User: The target is a DUF2384 domain-containing protein from Chromatiaceae.

Target sequence: MTAQPRLFSPKVLPMAPGAQPPGSQGDGVLEQLGLPAERAELVAEIRLGFPVVVVERLVNALQLPQHLLLRIARIAPATLARRRRTPDARLSPDESDRLYQIASTFRNAVALFEGDAAAAAGWLKEPAKALGGVAPIELLDTGAGAAEVSDLIGRLEHGVYA

Starting minibinder sequence: MSDLKWTEEFDNALVDLMEGGDFKKFAKVFAKKQGGSEKDIEELAKILVEEGKKSKNPEEALKRASKNKFVKKMRKKYDFVELLMLELLF

In silico complex, binder last:
């Protein structure tokens, strides 16, 4: 018999369901960032570019240093600072697509932790043996890295140990 | 370590540094939020901006800055030096 699933540790189970900001399946995560949940609207928003405030909301949701998020999304800090000085400034489509990749991975991690956003954020930041000792968040700078993390989440949800 | 990066004061200081070379203003604002000597931060910022200008990409700049003698000394003295490198080199 293999080792028990890490997802079923007692740490995941104690929380009462009565005060969940996101849903237990990660629903509502995009809306909390101010992003549309409908696919067609989301695609349009990415093409237009996300409002700059999405960066701050994602930093807060993931409990990340801002510069780490910016590095993964390839947004220069001075460029972000300049945009914040301009009313109604938006990110580029490419920057927005990379932020969406991070946000959707976070949503999937929240689902993995049954709505526990803090646990999901923590998991994304901890080096994972299954990823060669790299934290999942650090792989989200490319589509290939994001796919690898998504695959790992899927394996963990279905009891396949990494 | 406060989340000063989203404040108007910090944003203005960062833009004024990177566009106008106002190292003293930046050092004052950075020290207010992160601590440390304004003089040390000013000197760090000068070194980091120069390395960024000399390098063709942020990764090269980071490698060169990490080898700088004063930067190494400041990394032993302050926990914020890596943060500062990321703010100014990328």
């Amino acid at each position: 018999m293999t080792a028990q699933p890490r997802l079923f540790s007692p740490k995941v189970l104690p929380m009462a369901p009565g005060a969940q900001p996101p849903g237990s399946q990660g629903d509502g995560v995009l809306e909390q960032l101010g992003l549309p949940a409908e696919r067609a609207e989301l695609v349009a928003e990415i093409r237009l570019g996300f409002p700059v405030v999405v960066v701050e909301r994602l930093v807060n949701a993931l409990q990340l240093p801002q510069h780490l998020l910016l590095r993964i999304a390839r947004i220069a800090p001075a460029t972000l600072a300049r945009r914040r000085r301009t009313p109604d400034a938006r990110l580029s489509p490419d920057e927005s697509d990379r932020l969406y990749q991070i946000a959707s991975t976070f949503r999937n991690a929240v689902a993995l932790f049954e709505g526990d956003a803090a646990a999901a954020a923590g998991w994304l930041k901890e080096p994972a043996k299954a990823l060669g000792g790299v934290a999942p968040i650090e792989l989200l700078d490319t589509g290939a890295g994001a796919a690898e993390v998504s695959d790992l989440i899927g394996r963990l949800e279905h009891g396949v140990y990494a | 370590m406060s989340d000063l990066k989203w404040t108007e004061e910090f944003d203005n200081a960062l833009v004024d540094l990177m566009e106008g070379g106002d190292f003293k203003k930046f050092a004052k604002v950075f020290a207010k939020k992160q601590g440390g000597s304004e003089k040390d931060i000013e000197e760090l910022a000068k070194i980091l901006v120069e390395e960024g200008k000399k390098s063709k990409n942020p990764e090269e700049a980071l490698k060169r800055a990490s080898k700088n003698k004063f930067v190494k000394k400041m990394r032993k003295k302050y926990d914020f030096v890596e943060l500062l490198m990321l703010e100014l080199l990328f």

All structures here are predicted, and every binding outcome is inferred from them rather than measured.

What do the binder mutations Leu83Ile and Glu87Leu do together?

Expert: They are expected to help, and this candidate becomes the working design. Both lie in the binder's sixth helix. Ile83 rests against target His67 as leucine does. Glu87 only grazes target His67 and Pro77, whereas Leu87 settles against Pro77, whose ring plausibly prefers a nonpolar neighbour. The binder also shifts, bringing its Lys5 onto target Ser9 and its Trp6 onto Pro77. Neither mutation can take the credit alone.

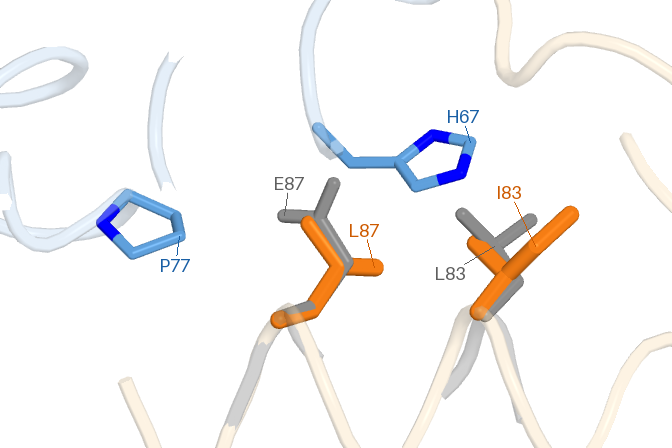
Leu83Ile and Glu87Leu beside target His67 and Pro77, with the old binder overlaid on the new pose, old side chains gray, new ones orange and target residues blue. Here and below, any dashes link polar atoms that lie close in one sampled model; the discussion ignores those that don't recur across predictions.

User: What about Trp6Arg?

Expert: This is expected to hurt badly. From a binder loop, Trp6 touches target Phe8, Gln66, Pro77 and Arg84, but with arginine the binder cannot be placed reliably. A positive charge may be unwelcome in a partly nonpolar patch beside Arg84.

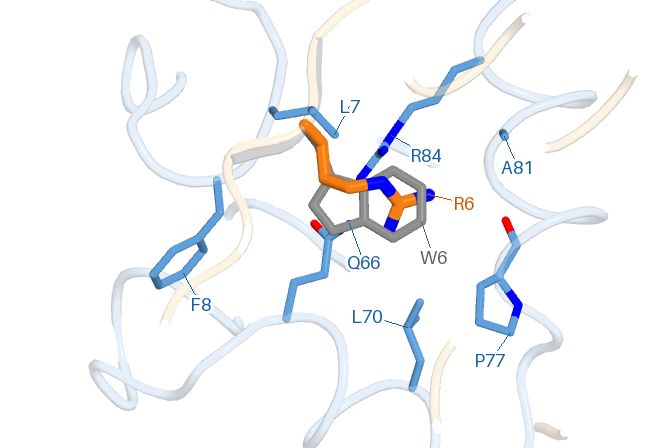
Trp6Arg overlaid on the earlier pose, near target Phe8, Gln66, Pro77 and Arg84.

User: How does Val15Trp fare?

Expert: It should hurt severely. Val15, in the binder's first helix, nestles among target Ala81, Arg82 and Arg85. The tryptophan candidate has no dependable binding arrangement, probably because its rings are too large for that space.

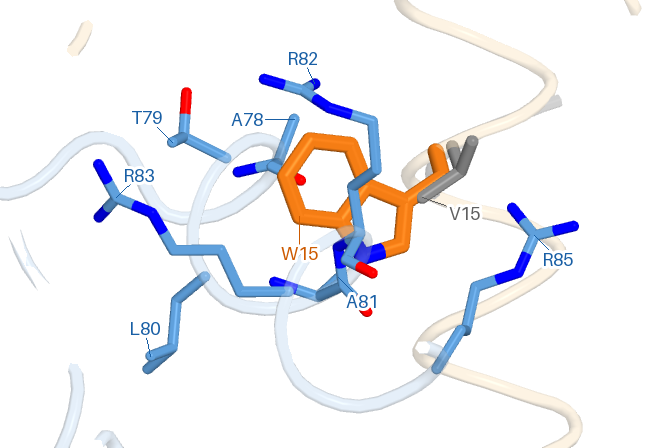
Val15Trp overlaid on the earlier pose, among target Ala81, Arg82 and Arg85.

User: And Trp6Thr with Leu14Ile?

Expert: The pair is expected to hurt greatly. It replaces the binder's Trp6 ring and reshapes its first-helix Leu14, which lies against target Pro77 and Ala78. No trustworthy complex emerges, and either mutation, or both, could be responsible.

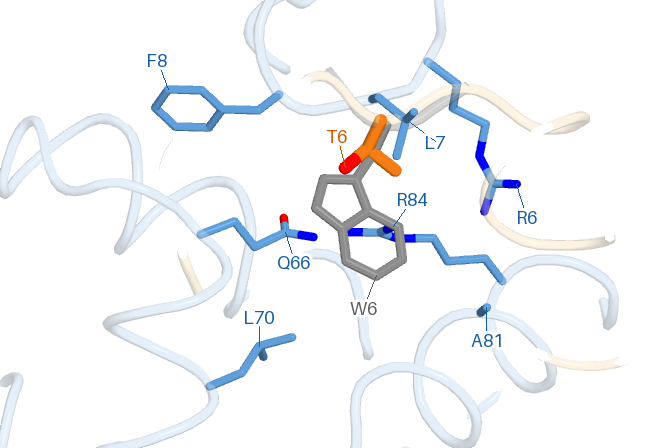
Trp6Thr overlaid on the earlier pose, near target Phe8, Gln66, Leu70 and Arg84.

User: What happens with Leu86Asp?

Expert: The mutation is expected to help, and it joins the working design. Leu86, in the binder's sixth helix, leans on target His67 and Arg71. Aspartate keeps both contacts while adding a hydrogen bond to His67 and a salt bridge with Arg71. The binder moves and its Lys5 leaves target Ser9, but matching an acid to these polar partners seems to outweigh that loss.

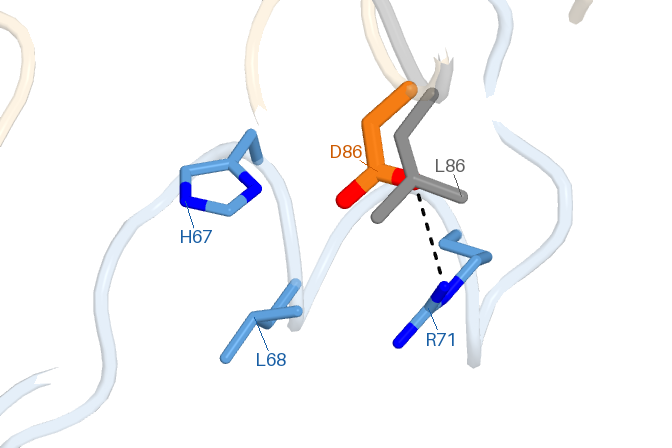
Leu86Asp with target His67, Leu68 and Arg71.

User: What does Ile83Asn do?

Expert: It is predicted to hurt a great deal. Asparagine still touches target His67 and even hydrogen-bonds to it, but the pose changes and binder Asp86 loses its own hydrogen bond to that histidine. The two may compete for one partner, though this hardly explains so large a drop.

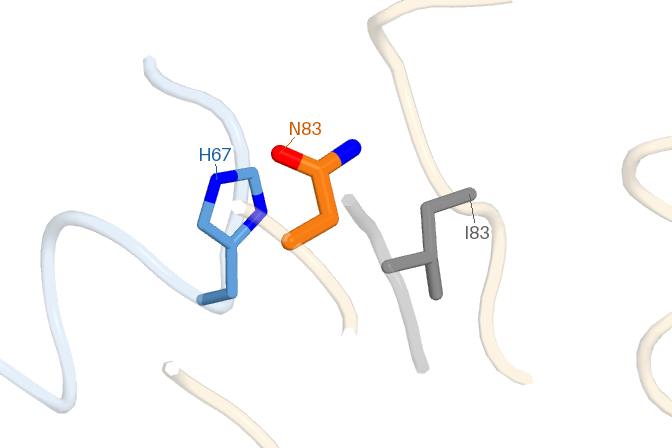
Ile83Asn beside target His67.

User: How about Trp6Met?

Expert: Little change is expected, so the working design keeps Trp6. Tryptophan at this stage contacts target Gln66, Leu70, Pro77 and Arg84, while methionine reaches only Arg84. The ring's broad coverage apparently adds less than its size suggests.

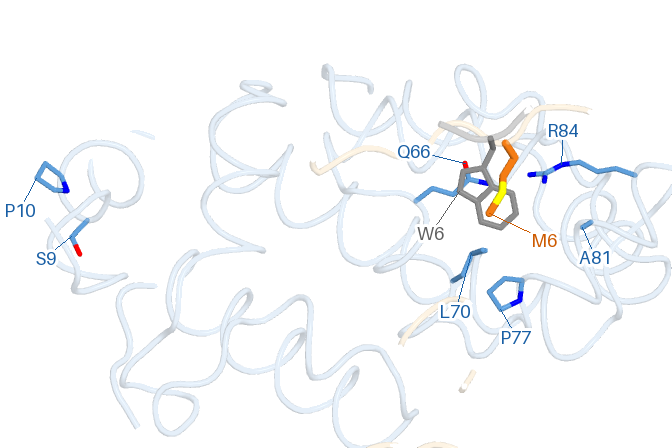
Trp6Met with target Gln66, Leu70, Pro77 and Arg84.

User: What is the effect of Phe90Lys?

Expert: It is expected to hurt sharply. Phe90, in the loop that ends the binder, lies against target Arg71 and Arg74, and with lysine the binder's placement becomes uncertain. An aromatic ring can sit comfortably along arginines, whereas a lysine there is probably repelled.

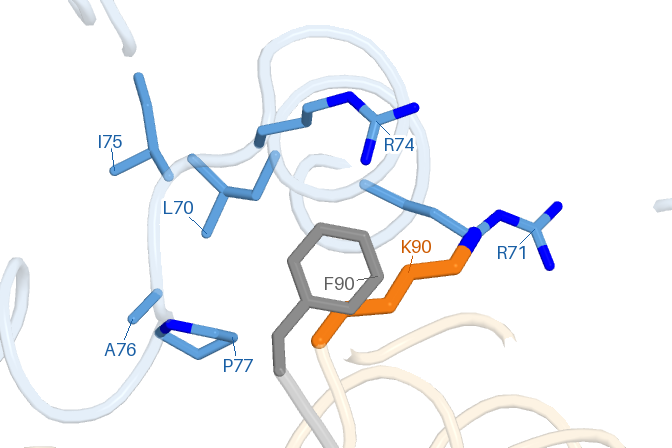
Phe90Lys overlaid on the earlier pose, near target Arg71, Arg74 and Pro77.

User: And Val15Ala?

Expert: This one should hurt. Of valine's target partners, Ala81, Arg82 and Arg85, alanine retains only Ala81. The binder shifts, and target Arg85 gains a backbone hydrogen bond with binder Asn12 and a salt bridge with binder Glu19. Meanwhile, binder Trp6 leaves target Arg84, and binder Asp86 loses its hydrogen bond to target His67. Alanine seems too small to hold the helix in its former seat.

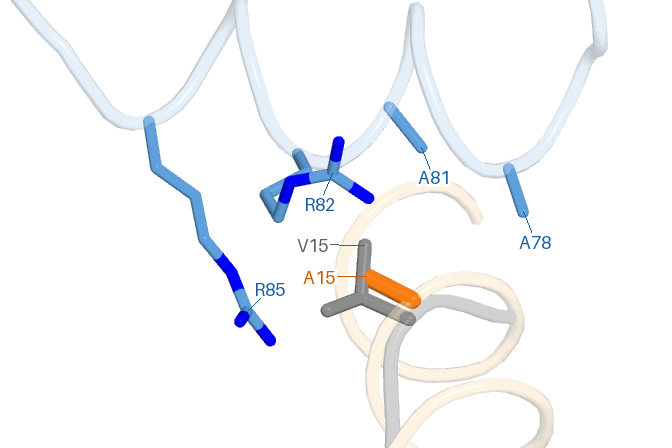
Val15Ala with target Ala78, Ala81, Arg82 and Arg85.

User: What comes of Asp86Gln?

Expert: Glutamine is expected to hurt. It preserves the contact and hydrogen bond with target His67 but gives up both the packing and the salt bridge with target Arg71. That points to the negative charge as an important part of aspartate's contribution.

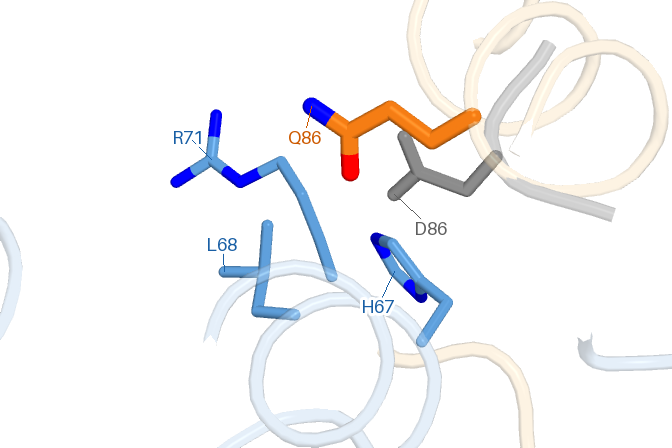
Asp86Gln with target His67, Leu68 and Arg71.

User: And Asp86His?

Expert: Histidine is also predicted to hurt, so Asp86 stays. It touches target Arg71 without a salt bridge and loses target His67 altogether. A mostly neutral ring seems a poor substitute for a carboxylate that engages both.

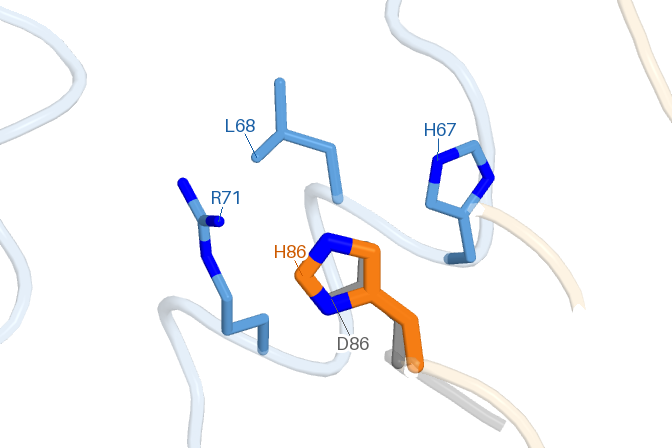
Asp86His with target His67, Leu68 and Arg71.

User: How does a candidate with Asp11Trp and Phe90Ile do?

Expert: Together they are expected to hurt. In the binder's first helix, Asp11 touches target Ala81 and forms a salt bridge with target Arg84; tryptophan covers both, plus target Leu80, but cannot pair charges. Ile90 meets target Pro77 in place of phenylalanine's partners, Arg71 and Arg74. As the pose adjusts, binder Trp6 trades target Arg84 for His67, binder Glu19 settles against target Arg82, and binder Asp86 loses its packing with His67. The missing salt bridge may matter, but the two mutations' effects cannot be separated.

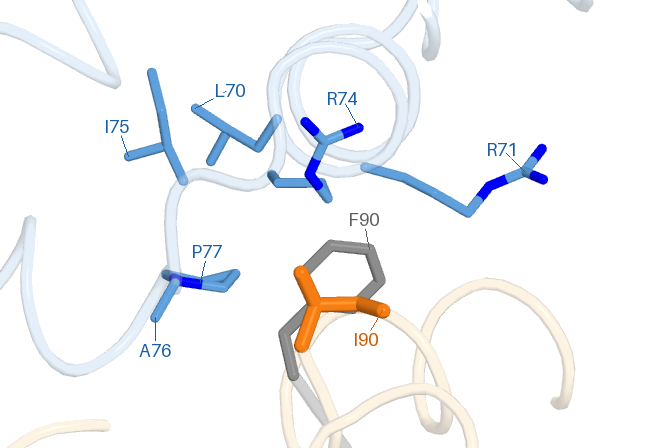
Phe90Ile with target Arg71, Arg74 and Pro77.

User: What about Val15Met?

Expert: It is expected to hurt heavily. Valine's fit among target Ala81, Arg82 and Arg85 gives way to a complex with no reliable pose. Methionine is nonpolar too, so shape is the likely issue: it and tryptophan seem to overfill a space that alanine underfills.

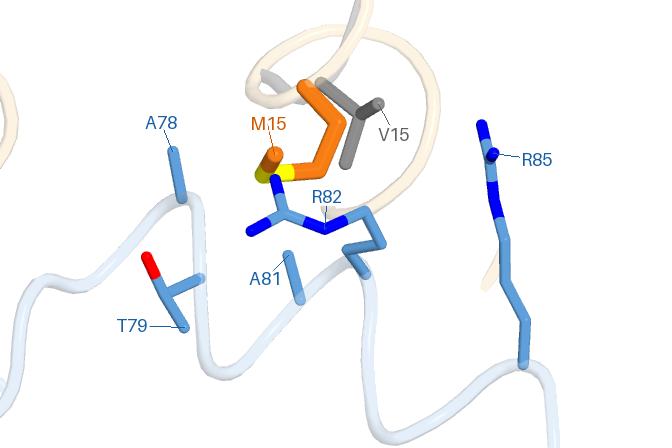
Val15Met overlaid on the earlier pose, among target Ala81, Arg82 and Arg85.

User: What does Trp6Val do?

Expert: It should make little difference, and the working design is unchanged. The binder shifts, and valine keeps no lasting target contact in place of tryptophan's with Gln66, Leu70, Pro77 and Arg84. Those contacts therefore look dispensable, and the harm from Trp6Arg more likely comes from introducing arginine than from removing the ring.

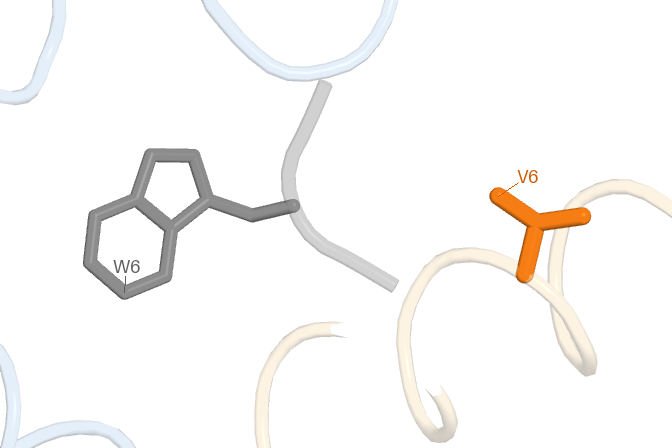
Trp6Val with the old binder overlaid on the new pose and no target residue near enough to draw.

User: How does Leu62Arg fare?

Expert: It is expected to help, and the working design takes it on. Leu62, in the binder's fourth helix, has no persistent contact with the target, while arginine comes close to target Arg71, a like charge that would ordinarily repel it. Binder Phe90 leaves Arg71 and picks up target Ile75, Ala76 and Pro77. That new seat for the ring may be the benefit, since Arg62's own contact does not explain it.

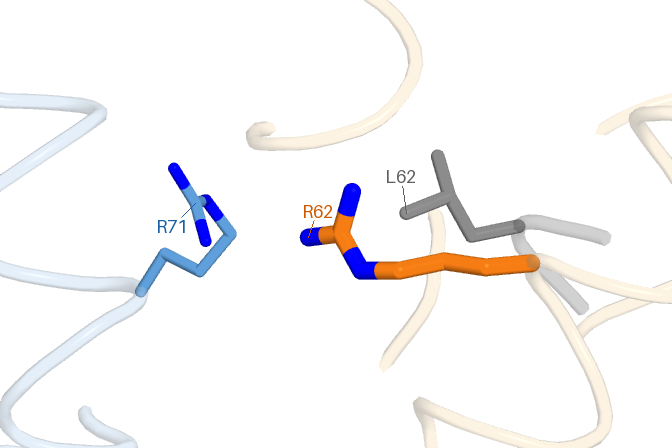
Leu62Arg beside target Arg71.

User: And Glu8Leu?

Expert: That mutation is expected to hurt, so Glu8 remains. Neither side chain at this position in the binder's first helix holds a consistent contact with the target, which leaves the result unexplained.

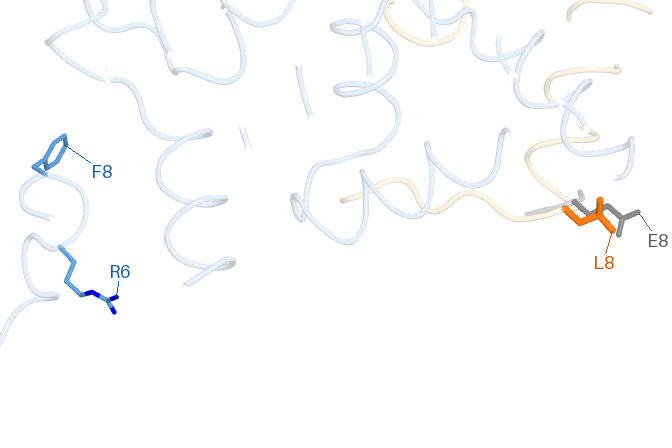
Glu8Leu with target Arg6 and Phe8.

User: Which candidate ranks highest overall?

Expert: The one carrying Leu62Arg, Leu83Ile, Leu86Asp and Glu87Leu, which is predicted to bind far better than the starting design.

Its sequence: MSDLKWTEEFDNALVDLMEGGDFKKFAKVFAKKQGGSEKDIEELAKILVEEGKKSKNPEEARKRASKNKFVKKMRKKYDFVEILMDLLLF

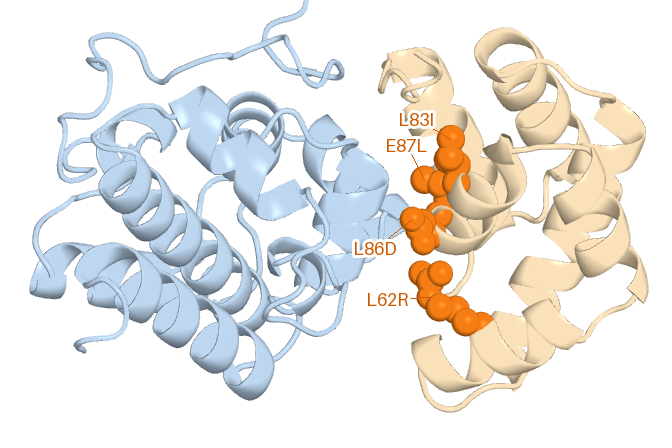
The whole final complex, with the target pale blue, the binder pale orange and side chains that differ from the start as orange spheres.

User: What does this target want from a binder?

Expert: The predictions favor nonpolar side chains over target Pro77, Ala78 and Ala81, bordered by polar partners for the target's arginines. In the binder's first helix, Leu14, Val15 and Met18 supply the nonpolar surface, with compact valine preferred at position 15. Around them, binder Asp11 and Glu19 form salt bridges with target Arg84 and Arg82 respectively, and binder Asn12 hydrogen-bonds to target Arg85.

At the binder's other end, they favor an acid at 86 to engage target His67 and Arg71, a nonpolar residue at 83 against His67, and phenylalanine at 90 along target Arg74 to Pro77. Binder Leu87 also covers Pro77, though its predicted benefit is seen only together with Ile83. Binder Arg62 is favored, perhaps indirectly, and position 6 accepts tryptophan, methionine or valine.

The binder changes they disfavor are alanine or larger side chains at 15, asparagine at 83, neutral replacements at 86, leucine at 8, and the pairs Trp6Thr with Leu14Ile and Asp11Trp with Phe90Ile. They also argue against positive charges at 6 and 90, where the side chains lie directly against the target's arginines.